# Designing an antibody Fv against a bacterial HicB family protein

Target, a HicB family protein: MGNYDKYTYKTIWSEEDQEFVGLCEEFPSLSYLNPDRHQAYEGIVNLAKDVILDLKSTDEPIPKPHYLDRLHQLTS

Starting Fv, numbered sequentially along each chain: VH: EVQLVESGAEVKKPGSSVKVSCKASGYTDTSGDIHWVRQAPGQGLEWMGGIIPLYGIAYYAQKFQGRVTITADESTSTAYMELSSLRSEDTAVYYCARPSEFYGGIMAVWGQGTTVTVSS VL: QSALTQPASVSGSLGQSVTISCTGTSSDIGKYYYVSWYQQHPGKAPNLMIYETKRASGVSNRFSGSKSGNTASLTISGLQAEDEADYYCSSMIGYARWVFGGGTKLTVL

Predicted starting complex, target first:
Amino acid sequence: MGNYDKYTYKTIWSEEDQEFVGLCEEFPSLSYLNPDRHQAYEGIVNLAKDVILDLKSTDEPIPKPHYLDRLHQLTS
Amino acid sequence: EVQLVESGAEVKKPGSSVKVSCKASGYTDTSGDIHWVRQAPGQGLEWMGGIIPLYGIAYYAQKFQGRVTITADESTSTAYMELSSLRSEDTAVYYCARPSEFYGGIMAVWGQGTTVTVSS
Amino acid sequence: QSALTQPASVSGSLGQSVTISCTGTSSDIGKYYYVSWYQQHPGKAPNLMIYETKRASGVSNRFSGSKSGNTASLTISGLQAEDEADYYCSSMIGYARWVFGGGTKLTVL
Repeated sequence: MGNYDKYTYKTIWSEEDQEFVGLCEEFPSLSYLNPDRHQAYEGIVNLAKDVILDLKSTDEPIPKPHYLDRLHQLTS
Repeated sequence: EVQLVESGAEVKKPGSSVKVSCKASGYTDTSGDIHWVRQAPGQGLEWMGGIIPLYGIAYYAQKFQGRVTITADESTSTAYMELSSLRSEDTAVYYCARPSEFYGGIMAVWGQGTTVTVSS
Repeated sequence: QSALTQPASVSGSLGQSVTISCTGTSSDIGKYYYVSWYQQHPGKAPNLMIYETKRASGVSNRFSGSKSGNTASLTISGLQAEDEADYYCSSMIGYARWVFGGGTKLTVL
């Protein structure tokens, strides 16, 4: 299926919005804001999952997980 | 402080192609997406497509699929949009835009626009 | 390729408030949950004003955004002459797939 479980996610605090921002490295145009850090993280993961399903339904390219680049560097 | 600077105005004949560049300066590396939006004279904004420069993955509006190609050159912080098989209705101002360093899903920074005129 | 519906024009007098609506379907509004608003003066590039209910950096608190059901609203209070411009709503309905409303011309009387 999709690679969303292998994507790199993070949450950061936005002082301006007083919320956490869930982010995904492989999908830089996505974000998910929530006052609760856990909800921001779950929100961005679920959003990435939905985006992958949409891209597959339209036969559009899906980014490879970024961790694969790190593995390549470690095996040099 | 972050700026997007586009290439200069172009006058093109029907059936030809145009390639517009969009160079980022002052850019901090947090999101990376670059999007293209056009506006015909007296008309509204129309999204054409976008690209994730790090992965070279481009996404296109269905209307432009097959005629538009969006690319990026990370080494020069420049994105490109090429529109082929030009017609008179492609006369428009072409903008590039990107999200902020902390928020995806918005177009926080816009280029100044590139006027493309298609006439015989 | 869903359109967001905005009124073609709105007007208000100096110092008053106006509200510009942006109506779509649930698949256009709220799927990726940002509705954003852009101001465009003649001959200039659009400028981000609002994303959801939050103001972009440097935007006057005279501008506010709200969303209820399938309608987002931009409210401008204390109208000033420089607020006369075109206003667009936008939403992301798939990754990197944007839709813009048709735009609203605000006239300040």

All structures and outcomes here are predicted by a model, and none has been checked by experiment.

## Around the target's strands and D54

What do heavy Y103H and light M92Y do together? Heavy Y103 hydrogen-bonds to target S14 and D17 and rests against V21 and L33; light M92 grazes target S29 and L30.

Prediction: Binding is weaker than in the starting design, which remains the incumbent, the best so far. The mutant has no reliable placement, so contacts cannot explain the loss.

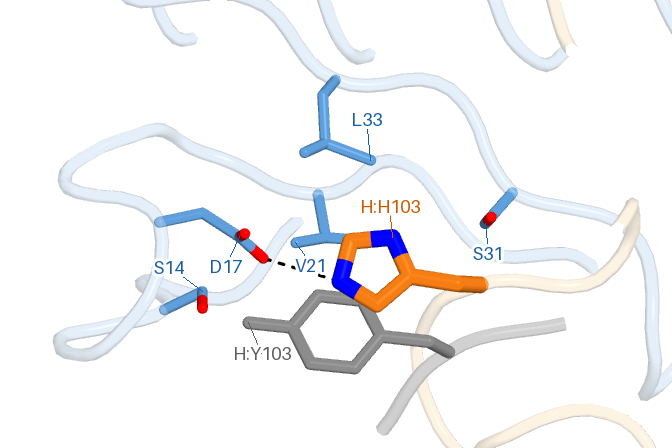
Heavy Y103H near target S14, D17 and V21, with the old side chain gray, the new one orange and target residues blue. The close-ups each come from a single predicted structure, whose polar contacts are dashed; the text counts only contacts that most of the models share.

What about heavy Y103T with light K54H? Light K54 forms a salt bridge to target E19 and, like heavy Y103, touches target D17 and L33.

Prediction: Binding is stronger, and this mutant becomes the incumbent. Heavy T103 makes a backbone hydrogen bond to target S31, while light H54 hydrogen-bonds to target E19. The shorter side chains may fit this edge better, though neither can be credited alone.

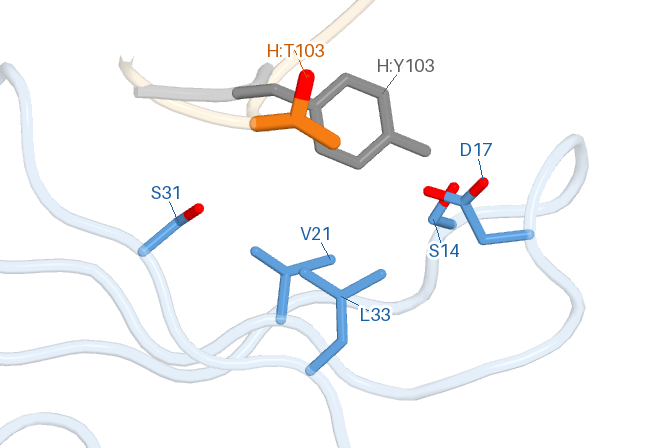
Heavy Y103T beside target S14, D17, S31 and L33.

How do light K31G and H54W fare? The lysine pairs with target D54, and the histidine bonds to target E19.

Prediction: The pair is expected to weaken binding greatly and yields no dependable pose. Glycine removes a complementary charge, and tryptophan may be too bulky beside target E19.

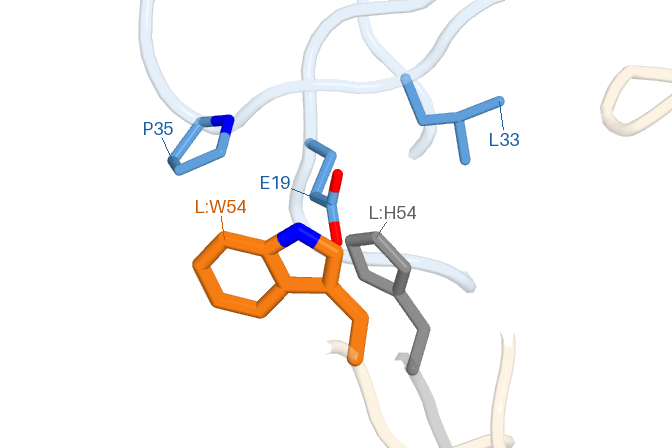
Light H54W with target E19, L33 and P35.

## The target's S29 loop and neighboring helix

What follows from light Y32I and Y95D? Both tyrosines touch target V51. Light Y32 also hydrogen-bonds to target D54, while light Y95 lies against target F27 and L30 and bonds to S29.

Prediction: By the model, this mutant is far less likely to bind, and its position is uncertain. Placing a carboxylate against a largely nonpolar patch is plausibly costly, as is losing both hydroxyls.

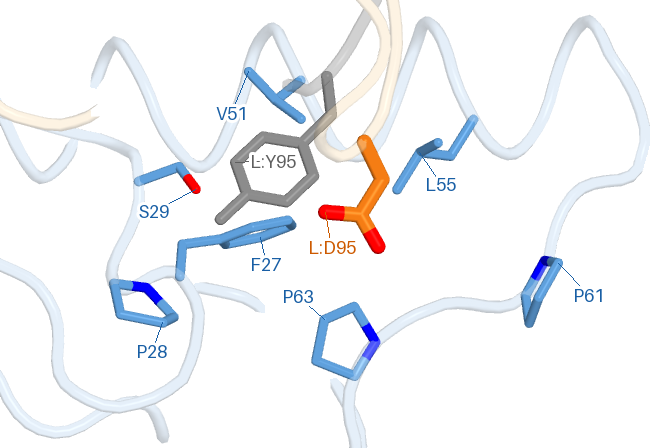
Light Y95D among target F27, S29, V51 and L55.

What if heavy D33A accompanies light Y32L? The aspartate hydrogen-bonds to target S29; the tyrosine meets target V51 and D54.

Prediction: Binding is much weaker. The alanine only brushes target S29, and the leucine finds no lasting contact. Neither side chain can hydrogen-bond, which probably loosens the hold on both loop and helix.

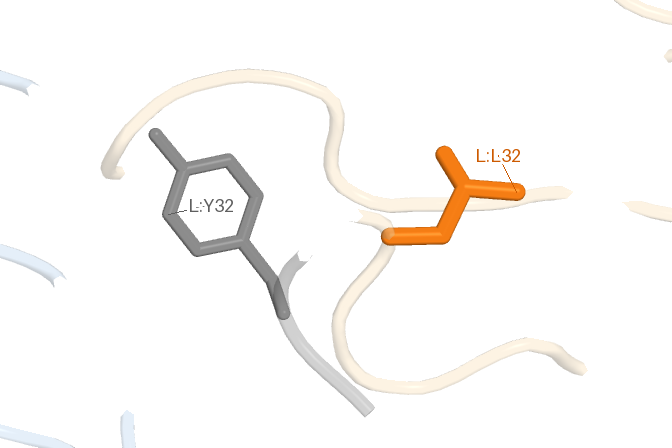
Light Y32L, with the old binder laid onto the new pose and no target residue near enough to draw.

And light Y32L with heavy G104P? The tyrosine contacts target V51 and D54, whereas the glycine merely skims target P28 through S31.

Prediction: Modelled binding weakens. Proline nestles against target L23, P28 and S29 and makes a backbone hydrogen bond to S31. However, the leucine again lacks a steady partner and heavy D33 loses its bond to target S29, which may outweigh those gains.

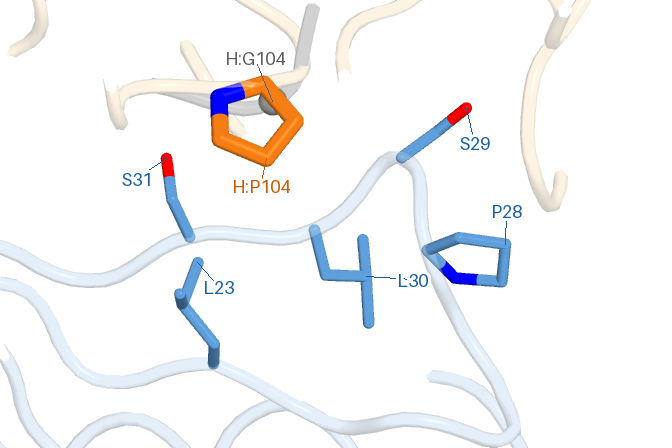
Heavy G104P beside target L23 and P28 through S31.

What happens when light Y32L is paired with heavy F102D? The tyrosine sits at target V51 and D54, and the phenylalanine rests on target I12.

Prediction: This is expected to weaken binding sharply. The aspartate scarcely reaches target I12 and V21, nonpolar residues that probably suit a ring better than a charge. The leucine stays disengaged, although light Y33 picks up target D50 and D54.

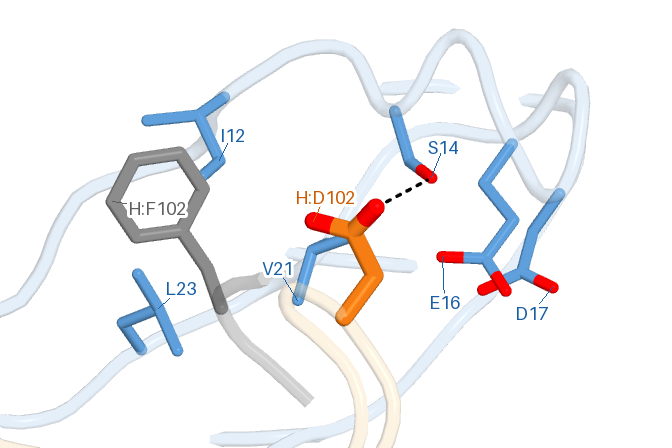
Heavy F102D near target I12, V21 and L23.

How does the loop respond to heavy D33H and light M92L? The aspartate bonds to target S29, and the methionine lies against target S29 and L30.

Prediction: Binding becomes far less likely, with no trustworthy pose. A ring or a branched side chain may fit poorly this close to the loop, but their effects cannot be separated.

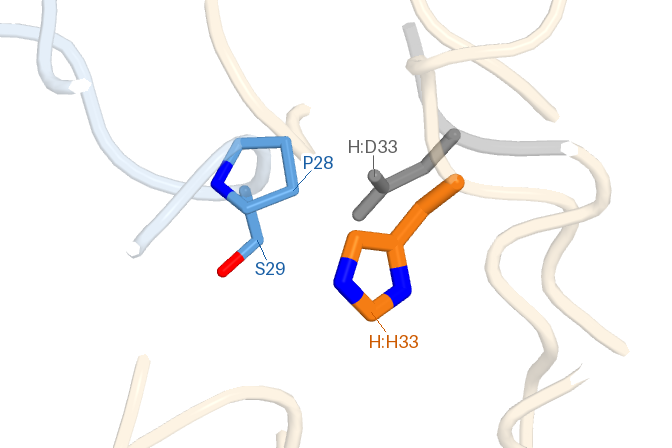
Heavy D33H next to target P28 and S29.

What comes of heavy Y55T and light Y95Q? Heavy Y55 touches target P28 and H66 and bonds to the E25 backbone; light Y95 covers target F27, S29, L30 and V51.

Prediction: Computed binding is much weaker, and the model settles on no clear arrangement. Smaller polar side chains probably cannot replace the broad surfaces of these rings.

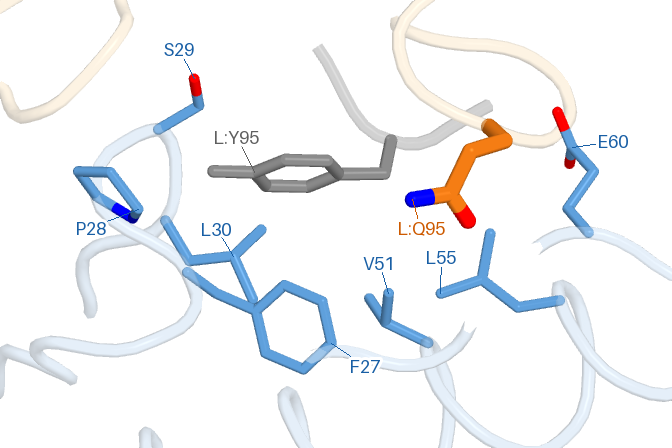
Light Y95Q laid onto the incumbent's pose, near target F27, S29, L30 and V51.

What does heavy G104P do alongside light R97K? The glycine lightly touches the target's S29 loop, and the arginine forms a salt bridge to target E60.

Prediction: Binding is about unchanged, so the incumbent stays. Proline meets target L23 and S31, but lysine does not keep the salt bridge despite its charge. A gain and a loss may cancel.

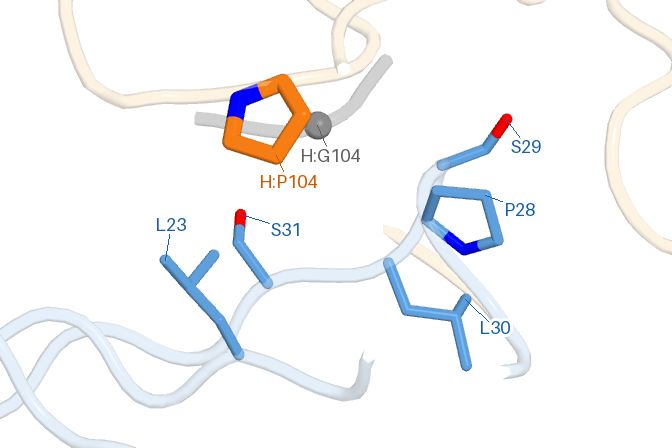
Heavy G104P with target L23, S29 and S31.

And heavy G104P with light Y34F? The glycine skirts the same loop, while the tyrosine hydrogen-bonds to the backbone of target S31.

Prediction: The pair strengthens modelled binding, and both substitutions join the incumbent. Proline contacts target L23 and S29, with a backbone hydrogen bond to S31. Phenylalanine rests on target L33, whose backbone now bonds to light Y33. Better nonpolar packing is a likely reason, though neither substitution is tested alone.

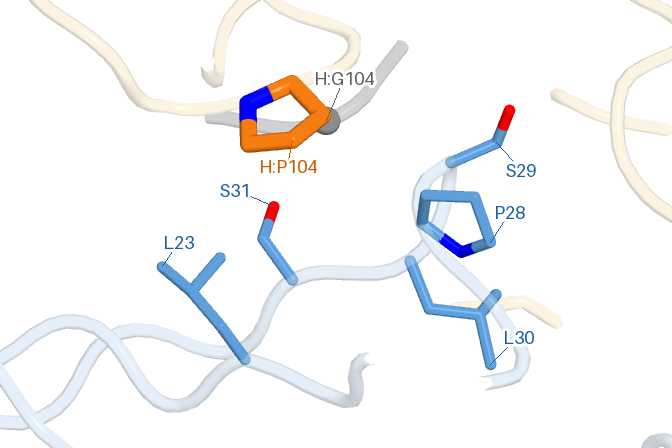
Heavy G104P against target L23, P28, S29 and S31.

What is the effect of light Y33R and Y95T? Light Y33 touches target Y32 and bonds to the target L33 backbone; light Y95 spans the target's S29 loop and V51.

Prediction: The mutant is much less likely to bind and cannot be placed reliably. Losing aromatic packing at both sites is a plausible cause.

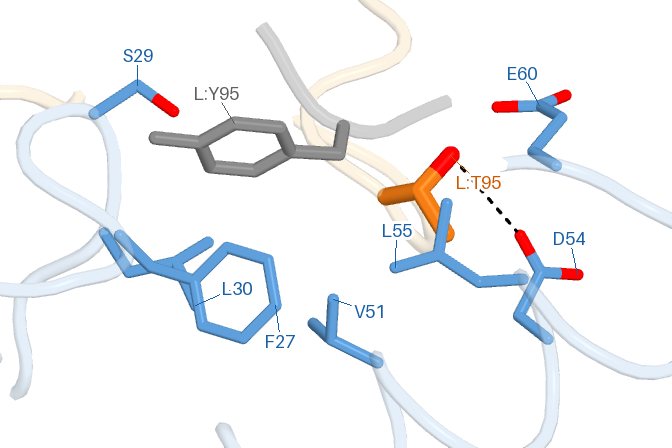
Light Y95T near target F27, S29, L30 and V51.

## The target's acidic E16–E19 stretch and its surroundings

What does heavy S100K do by itself? The serine hydrogen-bonds to target E16.

Prediction: Binding is stronger, making this mutant the incumbent. Lysine forms salt bridges to both target E16 and D17. Its reach and positive charge apparently outweigh the loss of hydrogen bonds from heavy E101 to target S14 and from heavy T103 to target D17.

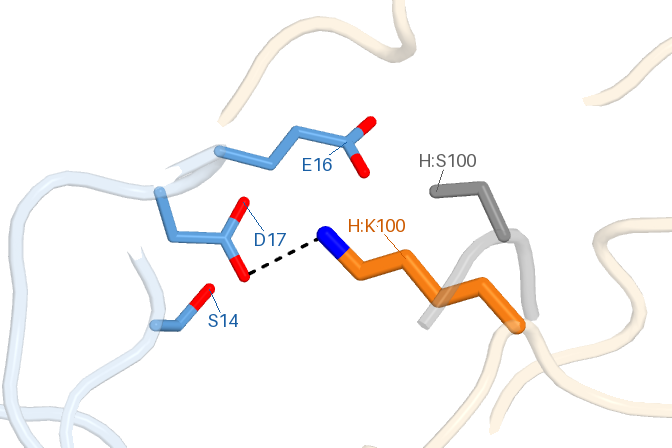
Heavy S100K beside target S14, E16 and D17.

How about light Y51W alone? This framework tyrosine lies against target D17 and hydrogen-bonds to it.

Prediction: The substitution greatly weakens computed binding. Tryptophan touches target D17 and L33 but loses the hydrogen bond, and light Y33 and H54 give up some packing. Both the missing hydroxyl and the added bulk may matter.

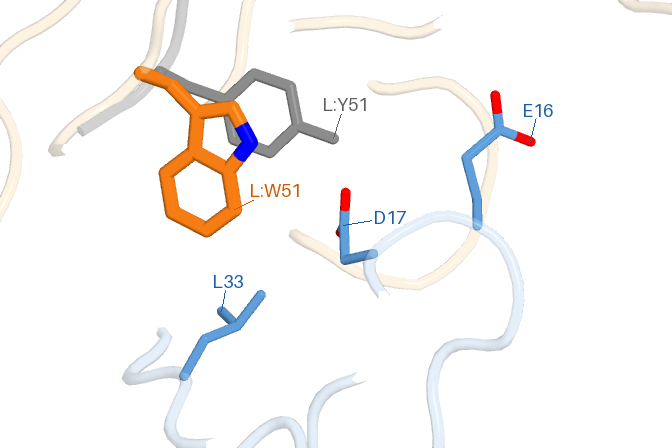
Light Y51W with target E16, D17 and L33.

What if light Y51F comes with light R97I? The tyrosine bonds to target D17, and the arginine pairs with target E60.

Prediction: Binding is far less likely, and no convincing pose emerges. Each substitution removes a polar partner for a target carboxylate, which may explain the loss.

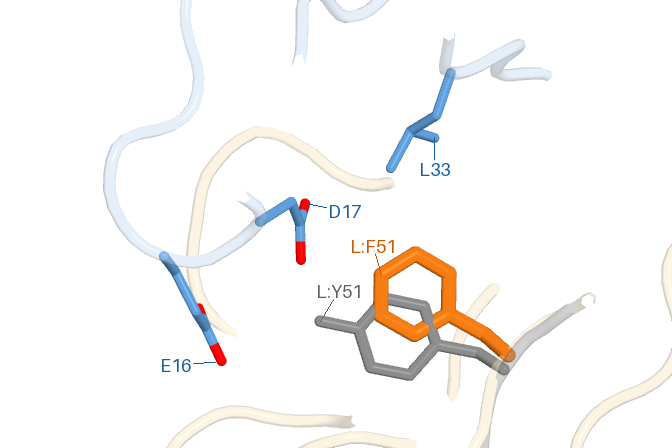
Light Y51F near target E16, D17 and L33.

Where do heavy D33S and light F34A lead? The aspartate bonds to target S29, and the phenylalanine leans on target L33.

Prediction: Expected binding is much weaker. Neither new residue keeps a stable contact with the target, probably because both are too short.

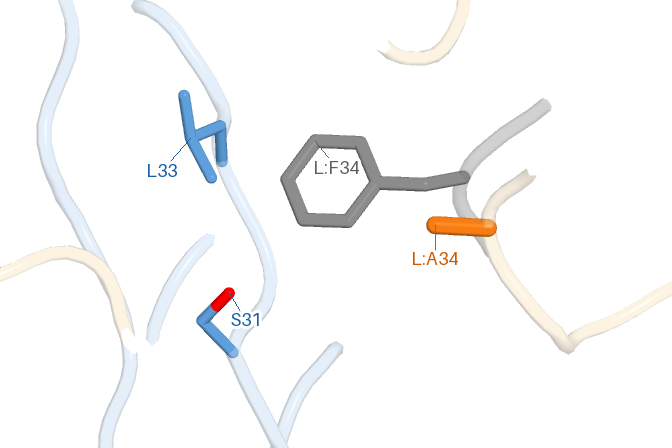
Light F34A beside target S31 and L33.

What results from light H54N and Y95T? The histidine touches target D17 and L33 and bonds to E19; the tyrosine covers target F27, S29, L30 and V51.

Prediction: By the model, binding is far weaker, with the pose unresolved. This fits the other mutants lacking light Y95, although asparagine may contribute too.

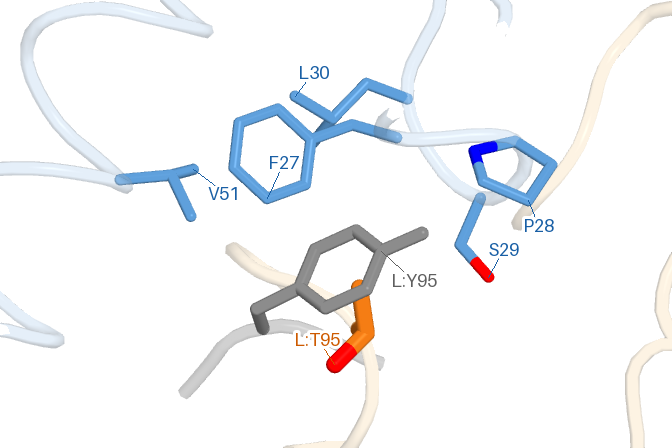
Light Y95T laid onto the incumbent's pose, with target F27 through L30 and V51.

## The whole interface

The best design carries heavy S100K, Y103T and G104P with light Y34F and K54H. Its predicted binding is much stronger than the starting design's, and its interface is modelled with confidence.

Final Fv: VH: EVQLVESGAEVKKPGSSVKVSCKASGYTDTSGDIHWVRQAPGQGLEWMGGIIPLYGIAYYAQKFQGRVTITADESTSTAYMELSSLRSEDTAVYYCARPKEFTPGIMAVWGQGTTVTVSS VL: QSALTQPASVSGSLGQSVTISCTGTSSDIGKYYFVSWYQQHPGKAPNLMIYETHRASGVSNRFSGSKSGNTASLTISGLQAEDEADYYCSSMIGYARWVFGGGTKLTVL

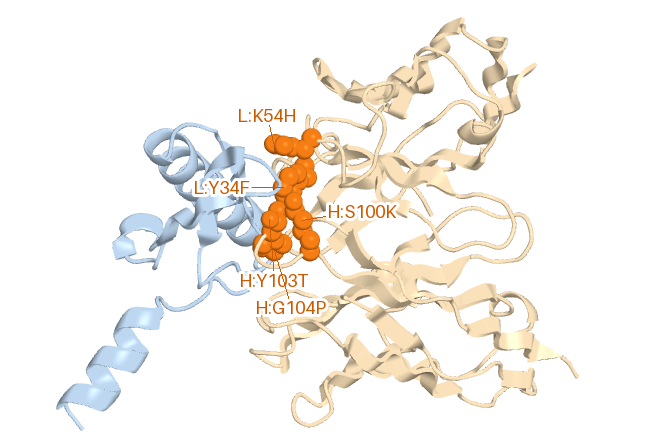
The final complex, with the target pale blue, the binder pale orange and side chains that differ from the start as orange spheres.

The predictions favor positive charges and hydrogen-bond donors facing the target's acids. Heavy K100, opposite target E16 and D17, and light Y51, at target D17, have the clearest support because single substitutions isolate them. The pattern continues with light H54 at target E19, light K31 and Y32 at target D54, and light R97 at target E60.

Nonpolar patches appear to want rings: light Y95 over target F27, L30 and V51, heavy F102 on target I12, heavy Y55 on target P28, and light Y33 and F34 on target L33. Along the target's S29 loop, the favored design keeps heavy D33 as a hydrogen-bond partner and uses compact residues at heavy 103 and 104. These preferences are less certain, since they come from paired substitutions.

The predictions argue against replacing light Y32 or Y95 with smaller nonaromatic residues, enlarging light Y51 to tryptophan, putting aspartate against nonpolar patches, and shortening side chains until they no longer reach their partners.